The target is an SRPBCC family protein.

Target sequence: MDSMDEYTKRRSVTKSIVLDADQSIVWELISTPGHLNHVHPFCQVNKPVFWEENHHQDELIYLNGMHYIRSFVNWIPMEGYDLLIGEKDGPQSYVVWKLESISESKSQLTITVFPFMMEKWPRIASYIPFSFWVKPRLTNYLDSVLSGIDFFIQNGEEVPRNFKGRHAWFS

Starting minibinder sequence: PERPGKRVKAADLTPEEWRARIRRRLAWPPSPEESAEGRREAARNLRARSLADKISAGLFFGPRALRRFLRA

All structures and outcomes here are a structural model's predictions, plausible but untested by experiment.

## A65L

A65, in the binder's fourth helix, rests against the target's M66. What happens when it becomes leucine? The variant comes out far behind the starting design in the prediction. The model cannot place it on the target with confidence, which may mean that this spot has room for only a small side chain.

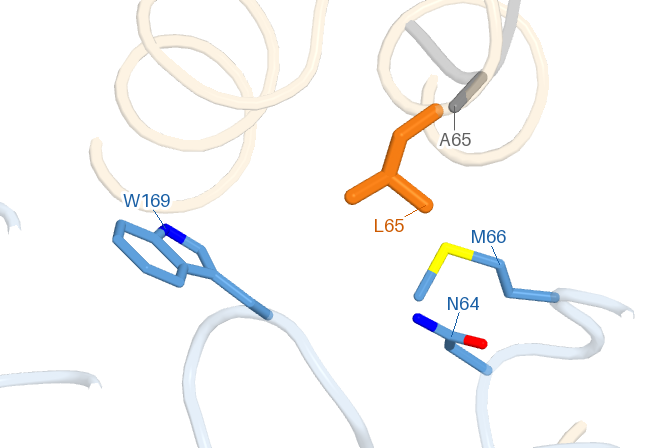
A65L beside target N64, M66 and W169, with the old side chain in gray, the new one in orange and target residues in blue. These views use one predicted model apiece and draw its polar contacts as dashes; the text follows the consensus of the predictions, so the two can differ.

## F69M

A turn further along, binder F69 lies against target N64 and M66. Can methionine do the same job? The prediction puts F69M behind. Methionine only grazes those residues, probably because a flexible chain covers them less well than a broad ring.

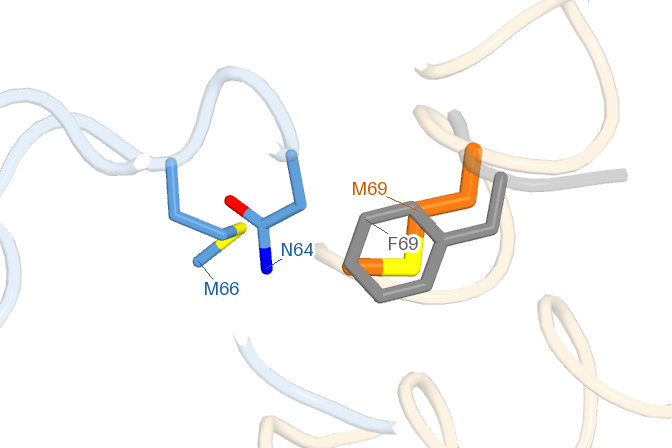
F69M with target N64 and M66.

## F60S

In the binder's third helix, F60 nestles among target M117, L138, W169 and F170. How does serine fare there? F60S comes out far behind, with no reliable placement on the target. A small polar group presumably leaves this hydrophobic pocket unfilled.

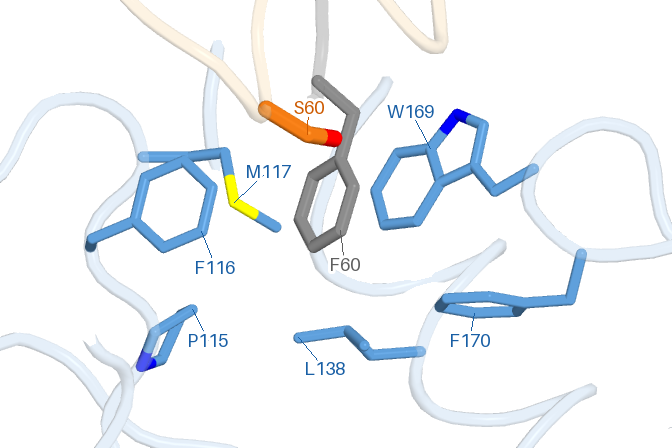
F60S with target residues including M117, L138, W169 and F170.

## A57F

Binder A57, on the same helix, touches target W169. What does a phenylalanine do in its place? It leaves the variant far behind in the prediction. F57 reaches target M66 as well as W169, but binder F60 trades target L138 and F170 for M118, W133 and V134, and binder L59 loses target W133. The added bulk seems to push the helix out of its seat.

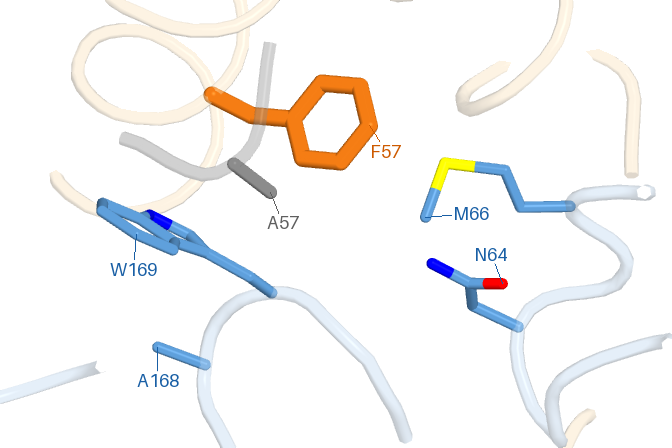
A57F with target N64, M66, A168 and W169.

## R44V

R44, in the binder's second helix, has no consistent contact with the target. Does changing it to valine matter? R44V comes out far behind, and the model finds no convincing arrangement for the complex. Contacts do not explain this, though valine's low helix propensity or the lost charge could unsettle the binder.

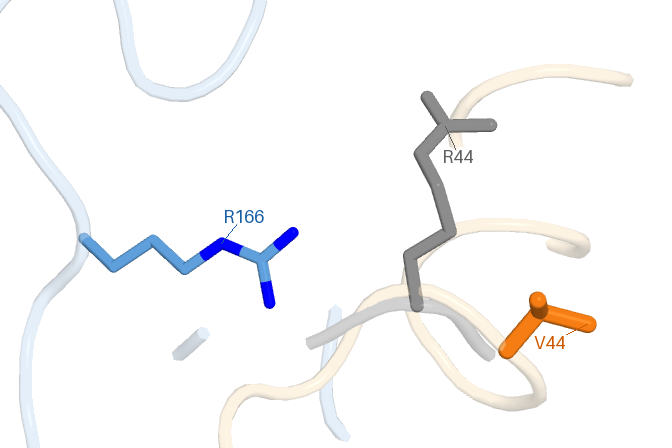
R44V with target R166.

## P29Q

The binder's loop residue P29 also lacks a steady partner on the target. What follows if it becomes glutamine? This variant comes out ahead in the prediction and becomes the working design. Q29 forms a hydrogen bond to the backbone of target P33, and binder W28 now leans on target H38. Glutamine offers a donor that proline lacks, and a freer backbone may also help the loop settle.

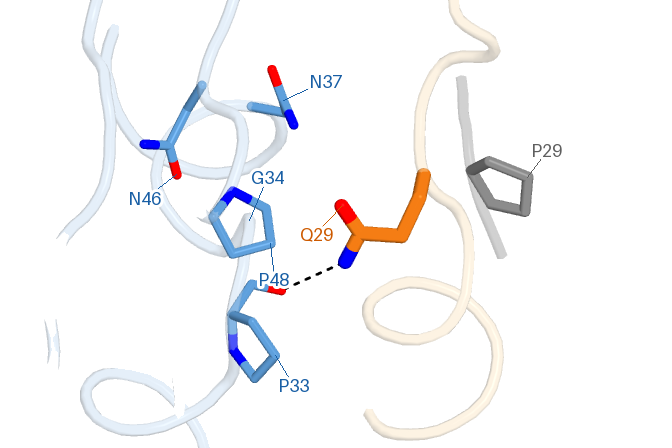
P29Q with target residues including P33, G34 and N37.

## W28N

With binder W28 lying against target H38, how does asparagine compare at that position? W28N falls behind the working design. N28 makes a backbone hydrogen bond to target H38, while binder R25 gains packing against target G156 and binder R49 loses it against target S171. The new contacts apparently do not make up for tryptophan's large surface.

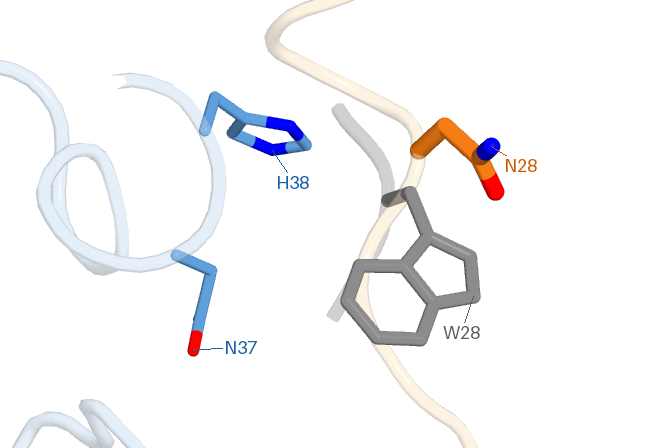
W28N with target N37 and H38.

## L59F

Binder L59, in the third helix, sits against target W133. Would phenylalanine suit that aromatic neighbor? In the prediction, L59F comes out behind. The ring gives up W133 and merely brushes target M117, suggesting that leucine's shape fits this spot better.

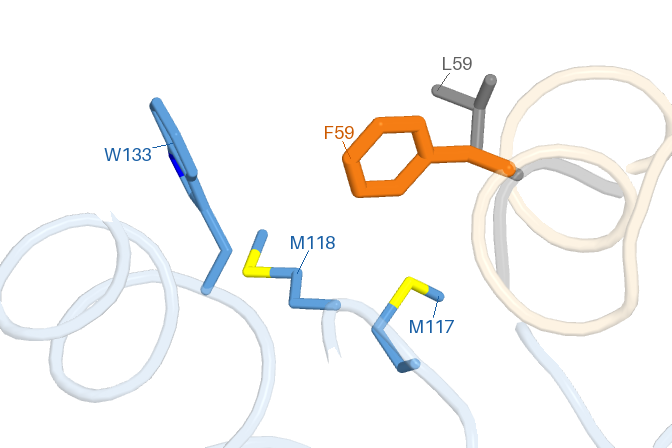
L59F with target M117, M118 and W133.

## D53E

Earlier in that helix, binder D53 contacts target A168. What is the effect of glutamate, with the same charge and one more carbon? D53E comes out ahead and joins P29Q in the working design. E53 scarcely reaches A168, so its contacts do not explain the gain. Glutamate's greater helix propensity is one possible reason.

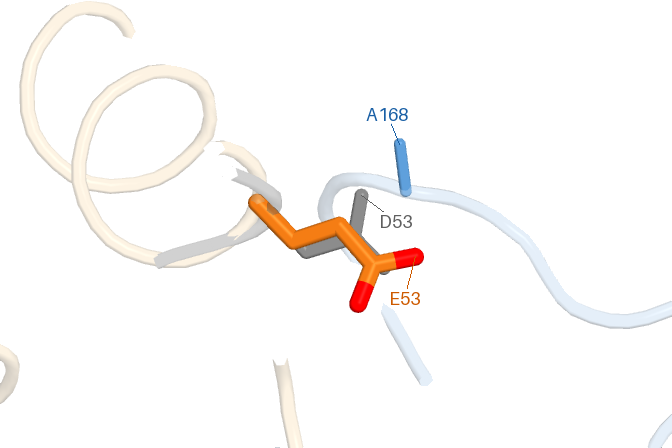
D53E with target A168.

## F61R

Binder F61, also in the third helix, is surrounded by target M66, Y68, W169 and F170. How does arginine do in this setting? The variant lands far behind in the prediction. R61 keeps target M66 and touches F116, but loses the other aromatic partners. Binder R49 also leaves target H167 and A168 for N64. A long, charged chain is probably a poor match for a site that holds a compact ring.

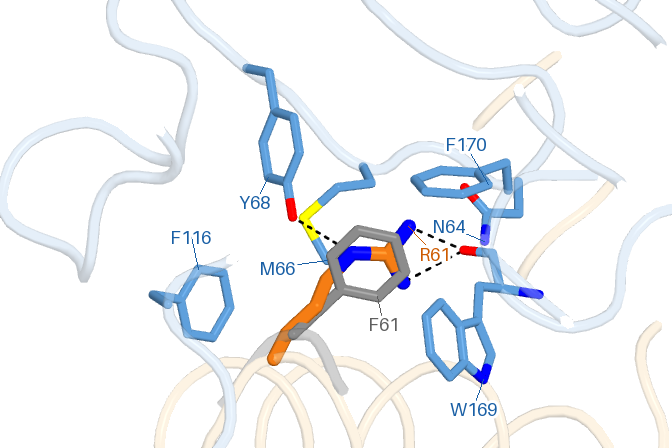
F61R with target residues including M66, Y68, F116, W169 and F170.

## R39L

In the binder's second helix, R39 lies against target I61. Does that hydrophobic partner prefer leucine? R39L comes out about level and is not kept. Leucine preserves the I61 contact, while binder R25 loses its hydrogen bond to the backbone of target G156. Arginine's aliphatic stem may already supply similar packing.

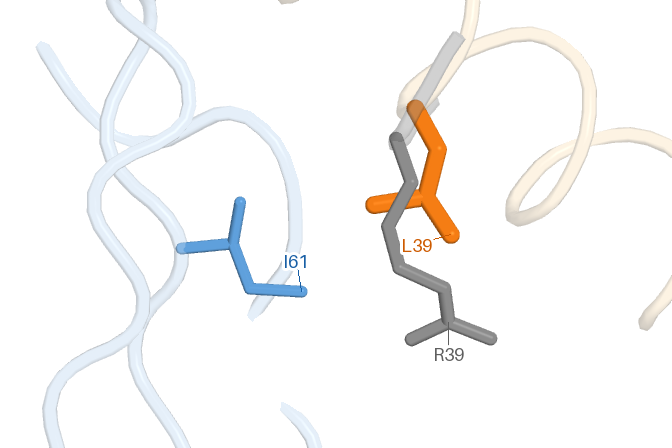
R39L with target I61.

## F61H

Binder F61 still sits among target M66, Y68, W169 and F170. What if histidine takes its place? The prediction puts F61H ahead, and the substitution is carried forward. H61 stays packed against M66, Y68 and F170, and adds hydrogen bonds to Y68 and the W169 backbone. The site appears to favor a ring that can also satisfy polar groups. Binder R49 loses target H167 and A168 here too, so that loss alone is unlikely to explain the F61R result.

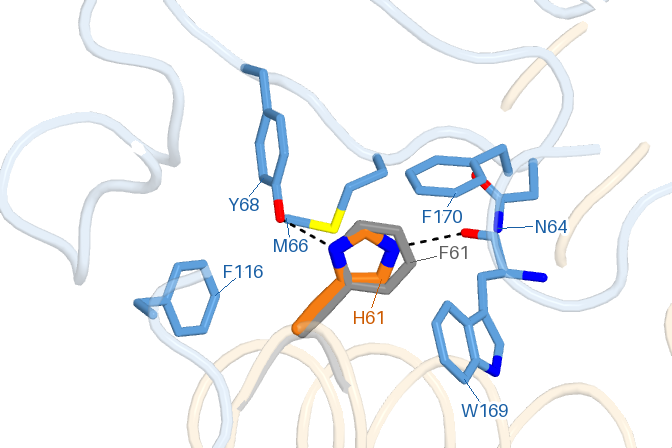
F61H with target residues including M66, Y68, W169 and F170.

## R39I

In this working design, binder R39 forms a salt bridge with target E59 besides touching I61. What changes with isoleucine? The prediction is roughly a tie, and arginine stays. I39 lacks the salt bridge and only skims target V45 and I61, while binder P30 picks up target N37. Together with R39L, this suggests a tolerant position.

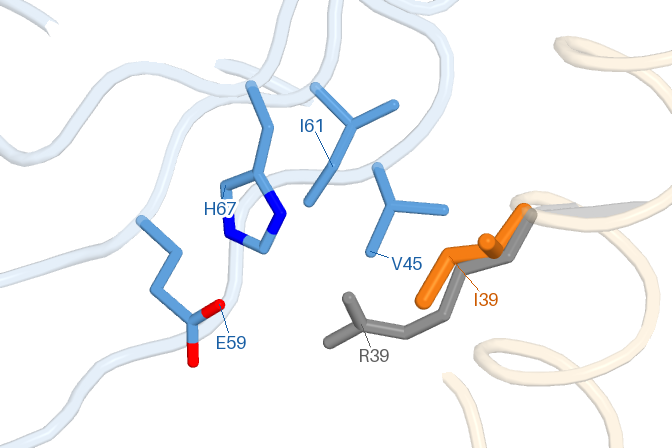
R39I with target V45, E59, I61 and H67.

## F60M

Binder F60 occupies the pocket of target M117, L138, W169 and F170. Can methionine, another hydrophobic residue, stand in? F60M comes out behind. It keeps target M117, W169 and F170 and adds F116 and W133, but misses L138. Binder S56 loses its hydrogen bonds to target W169, and binder L59 parts from target W133. Read alongside F60S, this suggests that the pocket needs the ring's shape as well as its hydrophobicity.

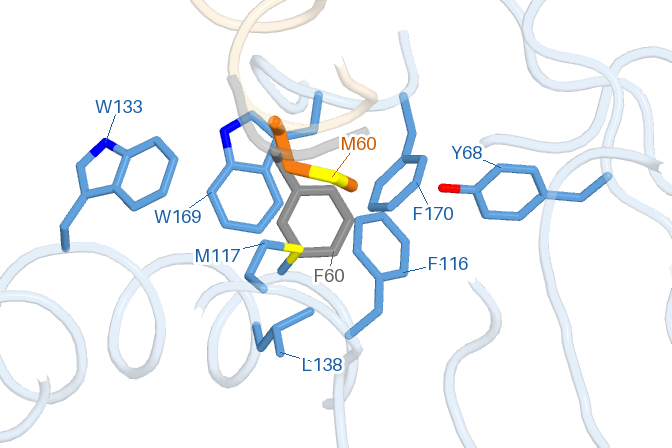
F60M with target residues including M117, W133, L138, W169 and F170.

## N45H

Binder N45, in the second helix, makes a hydrogen bond to the backbone of target L63. How does histidine serve here? N45H ends up behind in the prediction. H45 makes only glancing contact with L63, probably because its ring cannot reproduce the amide's bonding geometry. A new hydrogen bond from binder R19 to target S24 apparently does not compensate.

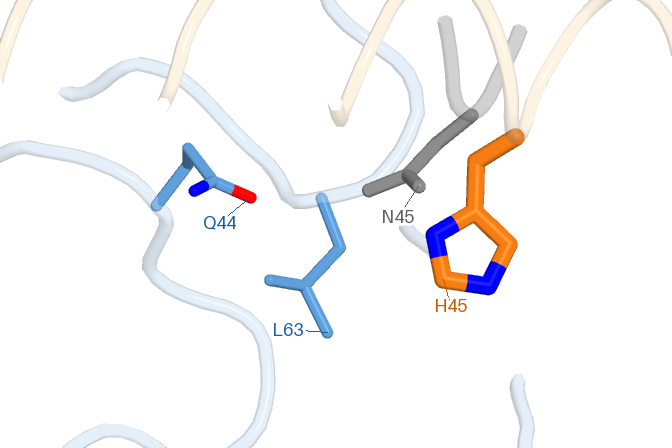
N45H with target Q44 and L63.

## What this target wants

The best design of the series is P29Q+D53E+F61H, which comes out far ahead of the start and has a confidently predicted interface.

Final sequence: PERPGKRVKAADLTPEEWRARIRRRLAWQPSPEESAEGRREAARNLRARSLAEKISAGLFHGPRALRRFLRA

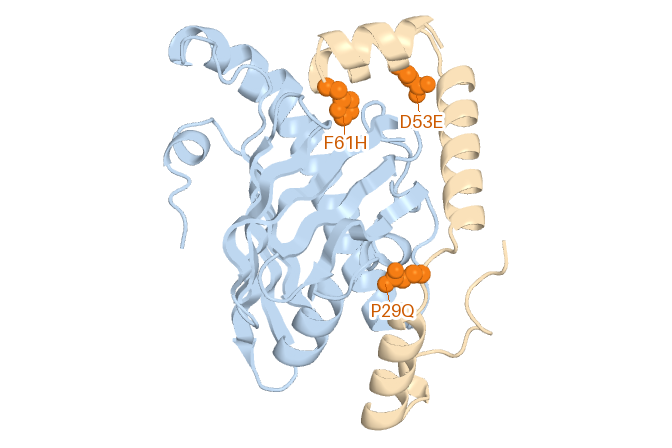
The final complex, with the target in pale blue, the binder in pale orange and the side chains of P29Q+D53E+F61H as orange spheres.

The predictions favor a binder whose third helix fits closely around target W169 and F170. That means phenylalanine at 60 for the hydrophobic pocket, a hydrogen-bonding histidine ring at 61 and leucine at 59, with glutamate at 53, which in the final model pairs with target R166. Nearby, they favor small alanines at binder positions 57 and 65 and an aromatic ring at 69.

Elsewhere on the binder, they favor W28 against target H38, and the amides of Q29 and N45 for bonding to the target backbone. The first helix contributes hydrophobic packing through W18, I22 and L26 and salt bridges through R19, R21 and R23, although no variant tests these. Position 39 accepts arginine, leucine or isoleucine.

By the same predictions, the changes to avoid in the binder are added bulk at 57, 59 or 65, loss of the ring at 28, 60, 61 or 69, histidine at 45, and valine at 44, even though R44 has no steady contact with the target.